The target was a glycosyl transferase from Pasteurellaceae.

Target sequence: MDTDDICMPERFEKQVAFIEQNPETVIFGGQIAEFGQDIHDLVAYRNVPTTVEEIVRFTRLRCPFNHMTVAYQKSKVLEVGGYQDLQEDYYLWIKLIAQFKQVANLPDLLVYARVGNGMVGRRRGMAQAEAEWRLYKLKNRCQIHDPISGFGIFIMRAIPRLLPVSALKKVYGFAQKIKLKKTTDCSVVFCY

Starting binder sequence: MSIYYEALKYTTREQRIFIAEAVLEVKKDPRNPKNFSEEVLNEVFARMLKASLEVQGLGDEEIAEIFRKELPEVAEYIKRKLN

Structure prediction before any mutation:
Amino acid sequence: MDTDDICMPERFEKQVAFIEQNPETVIFGGQIAEFGQDIHDLVAYRNVPTTVEEIVRFTRLRCPFNHMTVAYQKSKVLEVGGYQDLQEDYYLWIKLIAQFKQVANLPDLLVYARVGNGMVGRRRGMAQAEAEWRLYKLKNRCQIHDPISGFGIFIMRAIPRLLPVSALKKVYGFAQKIKLKKTTDCSVVFCY
Amino acid sequence: MSIYYEALKYTTREQRIFIAEAVLEVKKDPRNPKNFSEEVLNEVFARMLKASLEVQGLGDEEIAEIFRKELPEVAEYIKRKLN
């Protein structure tokens, strides 16, 4: 947890109560609110789903836990190999979710996080794209997604790191021209 | 005239190798239907390029919403083409 983050006063009590009522839980997290100048200037919430089914679905698209809020069973983390790579948190959580189904998020707000805090080390061109490819392979192996929908997610996450926006627009324009040549007509069908 | 080949015009050699290896691994996945084709890959690629433009500068929640919208359309397209 970064030095600028603020724990809610009841965070520990809520986490202990959850563990006592759900001792089988392998990993759980909670919700975060973002603030600007101070905690009375709330800007956004970082909402994550709370149920197993929603968490598994959400994991296809992005990390299902707010990392500063997680509590986990150390023995289960060790069973899946512990921290091993560049995207240690999300990569590790995918392995836990794939092997164990005892996962949750508290609906409670546990942490106040300052806007923009902790965004260091992301957006590294080829390195970021390679990290996204490793996530694709893991999620695919764990059957979190199918290879085609997973590839779509990979493209959407990786391509903005590889190509400038001007190039993306040109390729998209070309794709639209090919599509229009195959359409017999109809301006109503001509929507982006 | 592949959308894939058009995209290659705007890439470096390193990027082209990376993209090509990813595409080949997807194509060889045994969970793909036997009639999985370059046309299906091109259409998935084109739809995700559009989505990639929409996510520029967006936060995780806006990105997740765009994904929710595009994935069902991609899935429906694939079902129609693969029977």
């Amino acid at each position: 947890m970064d030095t600028d983050d603020i724990c809610m006063p009841e965070r520990f009590e809520k986490q202990v109560a959850f563990i006592e009522q759900n001792p089988e839980t392998v990993i759980f997290g909670g919700q975060i609110a973002e603030f600007g100048q101070d905690i009375h200037d709330l800007v956004a919430y970082r909402n994550v789903p709370t149920t197993v089914e929603e968490i598994v679905r959400f994991t296809r698209l992005r990390c299902p836990f707010n990392h500063m809020t997680v509590a986990y069973q150390k023995s289960k983390v060790l069973e899946v190999g512990g921290y091993q790579d560049l995207q240690e948190d999300y990569y590790l959580w995918i392995k836990l979710i794939a092997q164990f189904k005892q996962v949750a998020n508290l609906p409670d707000l546990l942490v106040y996080a300052r806007v923009g805090n902790g965004m260091v080390g992301r957006r590294r061109g080829m390195a970021q794209a390679e990290a996204e490819w490793r996530l694709y392979k893991l999620k695919n192996r764990c059957q979190i997604h199918d290879p085609i929908s997973g590839f779509g997610i990979f493209i959407m996450r990786a391509i903005p790191r590889l190509l400038p926006v001007s190039a993306l627009k040109k390729v998209y324009g070309f794709a639209q021209k090919i599509k229009l040549k195959k359409t017999t007509d109809c301006s109503v069908v001509f929507c982006y | 005239m592949s959308i894939y080949y058009e995209a290659l015009k705007y890439t470096t050699r390193e990027q082209r190798i990376f993209i090509a290896e990813a595409v080949l691994e997807v194509k060889k996945d045994p969970r793909n239907p036997k009639n999985f084709s370059e046309e299906v890959l091109n259409e998935v690629f084109a739809r995700m390029l559009k989505a990639s433009l929409e996510v520029q500068g967006l936060g995780d929640e806006e990105i997740a919403e765009i994904f929710r919208k595009e994935l069902p359309e991609v899935a429906e397209y694939i079902k129609r083409k693969l029977n």

All structures and binding effects here were model predictions, and experiments might show otherwise.

The first step edited the binder with E6F/L53P/F67Y, predicted to be a strongly affinity-reducing change. No reliable bound arrangement emerged. Binder E6 had rested on target F174, L53 on target L168, K169 and Y172, and F67 on target L61, M156 and R157. Proline disrupts helices, making L53P a natural suspect, but the three effects could not be separated.

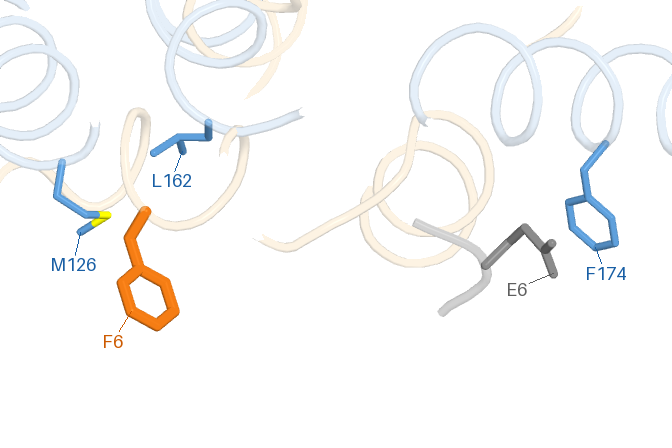
E6F laid onto the earlier pose near target M126, L162 and F174, with the old side chain gray, the new one orange and target residues blue. Dashes in these pictures mark polar contacts in a single prediction; the text counts only contacts that most of the models share.

With N32W/D60W, the predicted direction of binding was steeply downward, and the model could not place the binder with confidence. Binder N32 had touched target I148, while D60 had formed a salt bridge with target R62. Tryptophan added bulk at both sites and removed the charge that the bridge required.

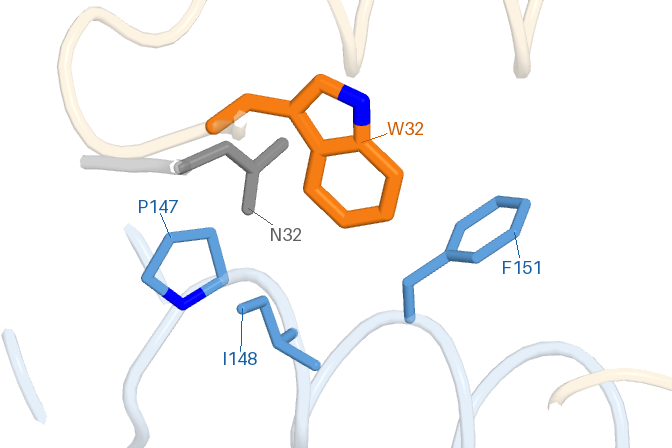
N32W near target P147, I148 and F151.

In the model, S52Y rendered the binder far less sticky toward the target. The small serine in the binder's third helix had sat against target P160, and with tyrosine no dependable pose remained. There was probably no room for a ring.

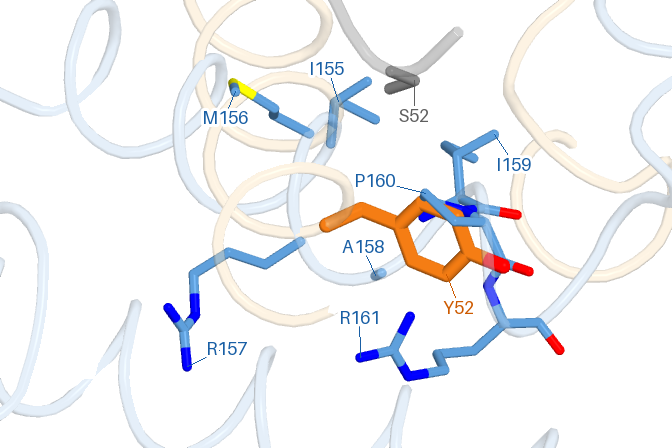
S52Y laid onto the earlier pose, beside target residues I155 through R161.

I3A/F18I/Q56F was predicted to reduce affinity greatly. Binder I3 had contacted target A175, and Q56 target V165. Binder F18 had nestled among target M126, A129, E130, W133, F154 and L162, a site that a smaller, branched isoleucine might fill poorly. Without a credible pose, however, no single edit could be blamed.

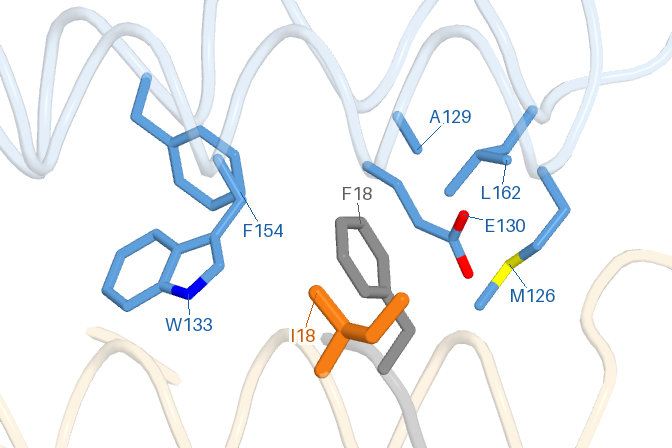
F18I among target M126, A129, E130, W133, F154 and L162.

For F18Y/D29N/K50L, computed binding fell sharply, again leaving the placement uncertain. Tyrosine added a hydroxyl to the largely nonpolar site of binder F18. Binder D29, which had hydrogen-bonded to target N140, lost its charge, and K50, which had lain on target Y172, became leucine. Any of these could have mattered.

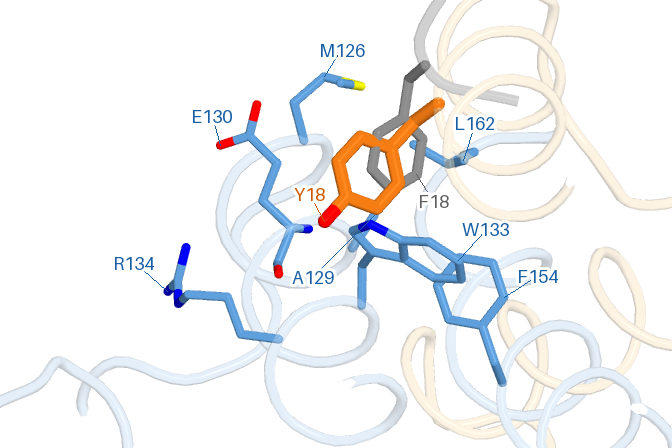
F18Y laid onto the earlier pose near target M126, W133, F154 and L162.

Y10L/R47P/S52L left the modelled binder much less sticky, with no trustworthy complex. Binder Y10 had covered target A167, K170 and V171. Binder R47 had lacked a steady contact, but proline there could have distorted the third helix. Leucine at position 52 may also have crowded target P160.

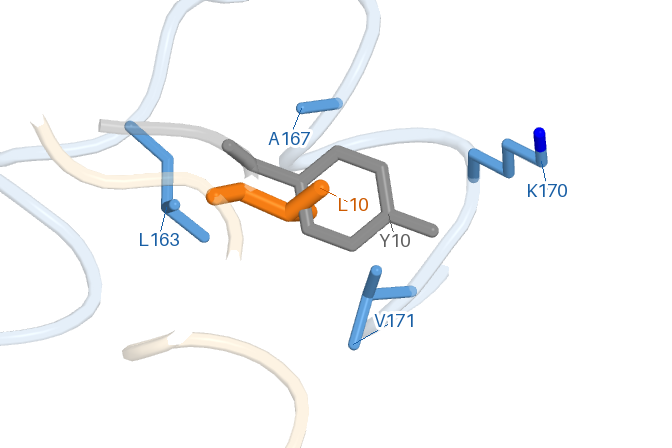
Y10L near target L163, A167, K170 and V171.

A7Y/F18S was another large predicted loss of affinity, and no pose could be trusted. Tyrosine enlarged a small binder residue that had touched target V171, while serine removed the ring at position 18. Every variant replacing F18 had fared badly, although each carried other edits too. The starting design remained the baseline.

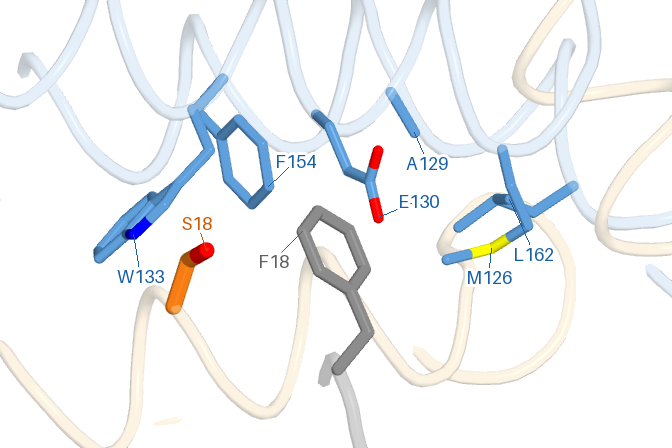
F18S laid onto the earlier pose near target M126, W133, F154 and L162.

With T11L, predicted binding moved upward, and this variant became the baseline. Threonine in this binder loop had only grazed target L163, whereas leucine packed against it, plausibly burying more nonpolar surface. Binder I19 also gained contact with target F154. Binder E14 left target M126 and no longer lay near the like charge of target E130, which may have helped.

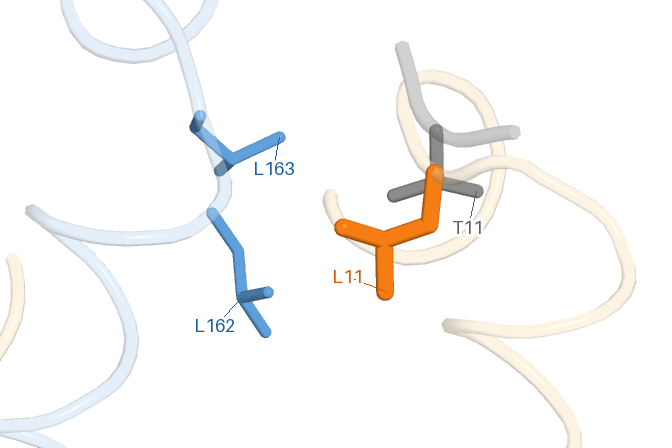
T11L beside target L162 and L163.

S52G/R68E made the binder stickier in the model, and both edits joined the baseline. Glycine only brushed target M156 and P160, but the binder shifted: its I19, V44 and L49 now met target I159, F151 and P160, respectively. Binder A7 and L49 left target V171, and I19 left target F154.

Removing the side chain at 52 may have let the helix settle differently, consistent with the poor showing of larger residues there. At binder position 68, slight contact with target F58 and L61 gave way to slight contact with target R57 and R60, whose charge should suit glutamate. Neither edit was tested alone.

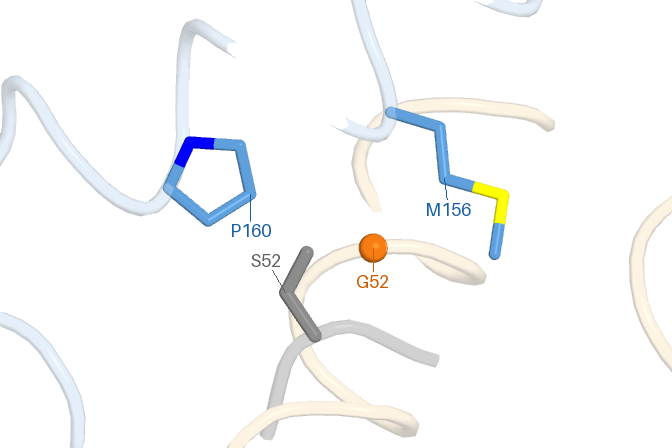
S52G beside target M156 and P160.

A64L was predicted to be roughly affinity-neutral and was not kept. Alanine in the binder's fourth helix had scarcely reached target L61, while leucine packed on both F58 and L61 of the target. Binder V44 lost target F151, however, perhaps offsetting the added contact.

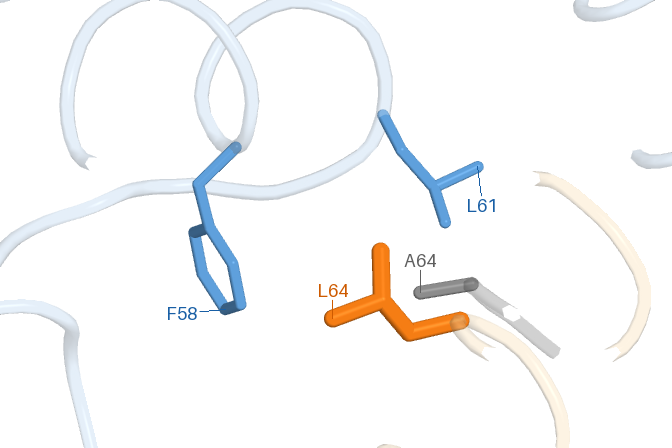
A64L beside target F58 and L61.

For V26Q/E38D, computed binding showed no clear direction, so the baseline stood. Binder V26 had touched target W133, Y136, P147 and F151. Glutamine kept F151 and hydrogen-bonded to the backbone of P147, but gave up the other rings. The shorter aspartate at binder position 38 lost target F190. With packing also gained and lost elsewhere, the changes apparently balanced.

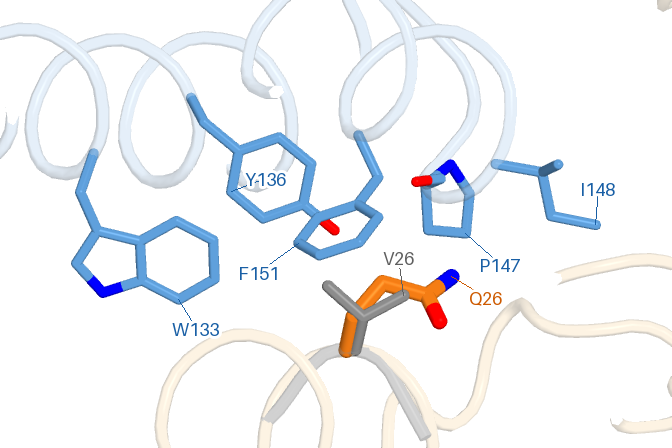
V26Q near target W133, Y136, P147, I148 and F151.

Y5L/F67W/A75S left the modelled binder about as sticky as before and was set aside. Tryptophan at binder position 67 kept target L61 and M156 and exchanged I153 for R157, suggesting room for a larger ring. Binder position 5 lost target V188, and S75 only skimmed target S149. A new salt bridge between binder D60 and target R46 brought no evident net gain.

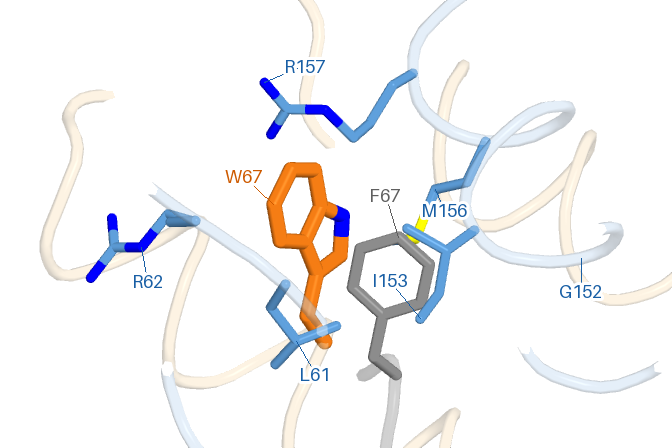
F67W near target L61, I153, M156 and R157.

Y4Q/E43D/F67Y was a predicted affinity-enhancing change and became the baseline. Glutamine gave up the contacts of binder Y4 with target V188 and V189, including a backbone hydrogen bond. Binder position 43 had no steady partner before or after. Y67 lay on target L61, M156 and R157, much as tryptophan had. Binder I19 regained target F154 and F45 reached target I159, while some other packing lapsed.

These contacts did not single out a cause. Still, the presence of F67Y here suggested that the poor result of the first step owed more to its companion edits or to that earlier background.

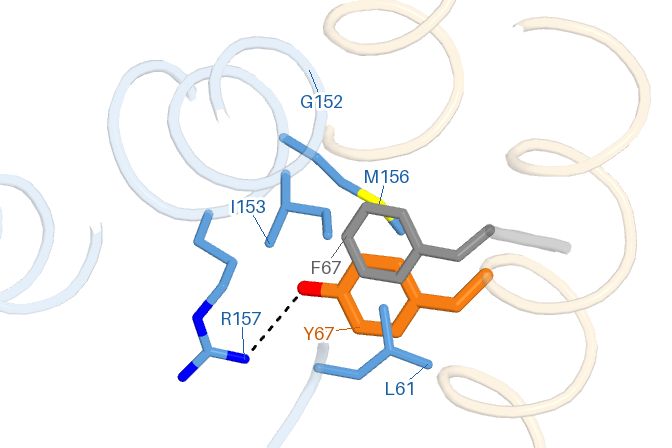
F67Y near target L61, G152, I153, M156 and R157.

With Q4Y/E6F/L71M, predicted binding went down. Restoring the binder's Y4 did not restore its contacts. Binder F6 touched target V171 as well as F174, while M71 traded the nonpolar target L61 and I153 for S149. The binder shifted, separating its F45 from target I159 and its L53 from target P160. That lost packing may have outweighed the gains.

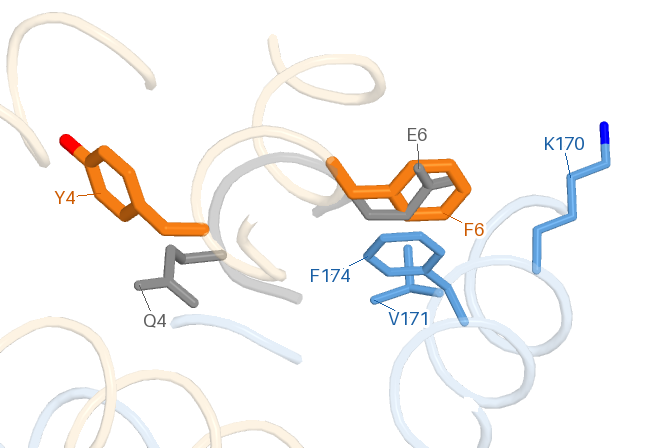
E6F and Q4Y, with target K170, V171 and F174.

N32T/K50V rendered the binder less sticky in the model. Binder position 32 stayed at the fringe of target P147 and I148. Binder K50 had reached target A175 and L180, but the shorter valine kept only A175. As the pose moved, binder V26 lost target W133 and Y136, and A22 lost target F154, a possible source of the decline.

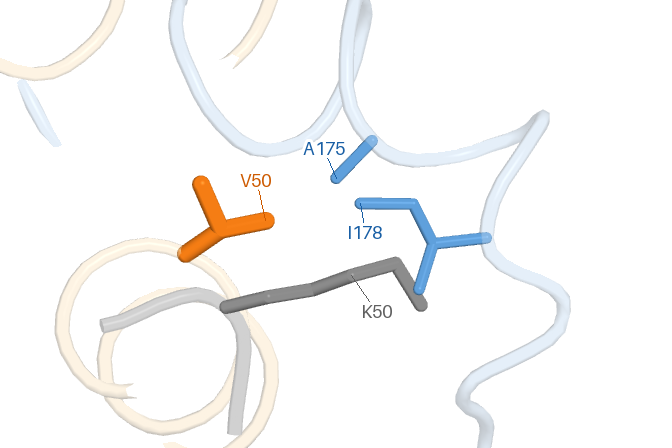
K50V near target A175 and I178, with the old binder laid onto the new pose.

A64L, tried again on the newer baseline, was now predicted to reduce affinity. Alanine had just brushed target R62, and leucine once more packed on target F58 and L61. This time the binder moved, its M1 and E6 losing target F174 and its I3 losing target A175. The same local contact thus seemed to carry a different cost in a different background.

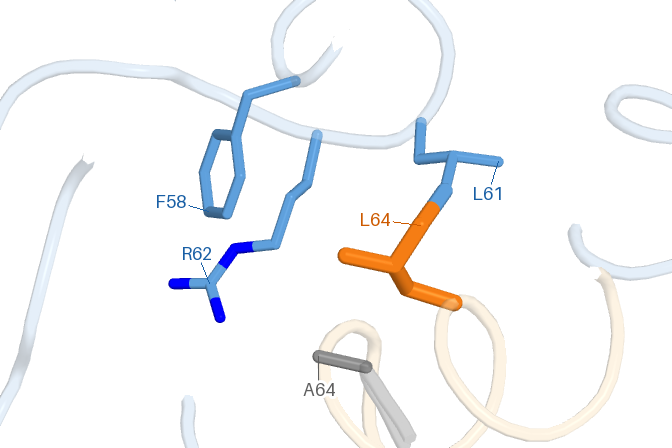
A64L near target F58, L61 and R62.

For E6F alone, computed binding dropped steeply. Glutamate had touched target F174, and phenylalanine reached target K170 and V171 as well. Yet the pose changed, and binder A22, R31 and F45 lost target F154, Q143 and F151, respectively. The ring may have drawn the binder out of a better overall fit, in keeping with the decline of every variant containing it.

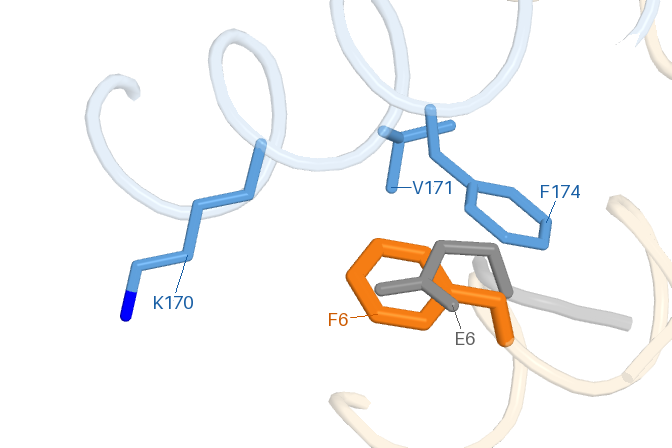
E6F beside target K170, V171 and F174.

K50V alone left predicted stickiness about unchanged and was not adopted. Valine gave up the lysine's packing on target A175 and L180, only glancing against A175 and K179. Binder E54 gained a salt bridge with target K179 and I3 met target V171, perhaps in compensation. The earlier loss with N32T/K50V therefore pointed to N32T or to the combination.

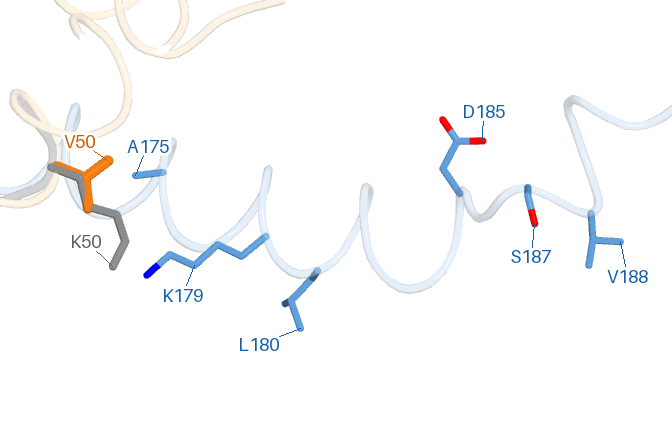
K50V near target A175, K179 and L180.

The best design overall carried Y4Q/T11L/E43D/S52G/F67Y/R68E. It was predicted to bind far better than the start, with a confidently modelled interface.

Final binder sequence: MSIQYEALKYLTREQRIFIAEAVLEVKKDPRNPKNFSEEVLNDVFARMLKAGLEVQGLGDEEIAEIYEKELPEVAEYIKRKLN

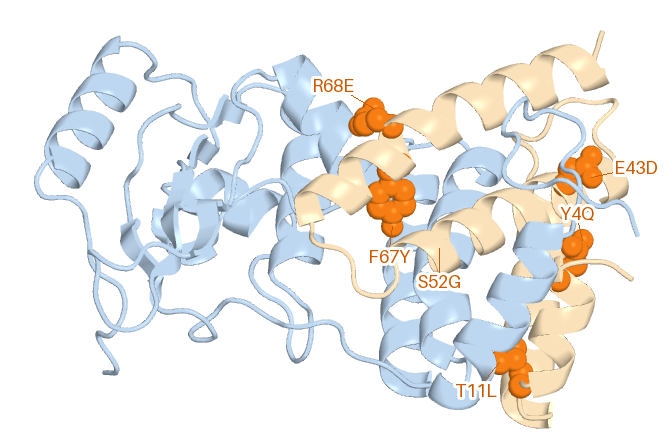
The whole final complex, with the target pale blue, the binder pale orange and side chains that differ from the start as orange spheres.

The predictions favored a broad nonpolar face against this target. Binder F18 sat among target M126, W133 and F154, with A22 and V26 also on W133. Hydrophobic binder residues I19, V23, L41, F45, M48, L49 and L53 covered the target stretch from F151 to P160. Binder Y10 lay over target A167, K170 and V171, and leucine at 11, the only edit to help on its own, reached target L162 and L163.

The favored design also had glycine at 52 and an aromatic residue at 67 against target L61 and M156, with tyrosine at 67 and glutamate at 68 supported only in combinations. Polar contacts completed the interface: binder D29 and R31 hydrogen-bonded to target N140, and binder D60 paired with target R62.

The predictions argued most directly against bulk at binder position 52 and phenylalanine at 6, and offered no reward for leucine at 64. Less directly, they discouraged replacing F18, putting tryptophan at 32 and 60, or introducing proline into the third helix. Extra local contact was not enough to earn a better prediction when packing elsewhere was lost.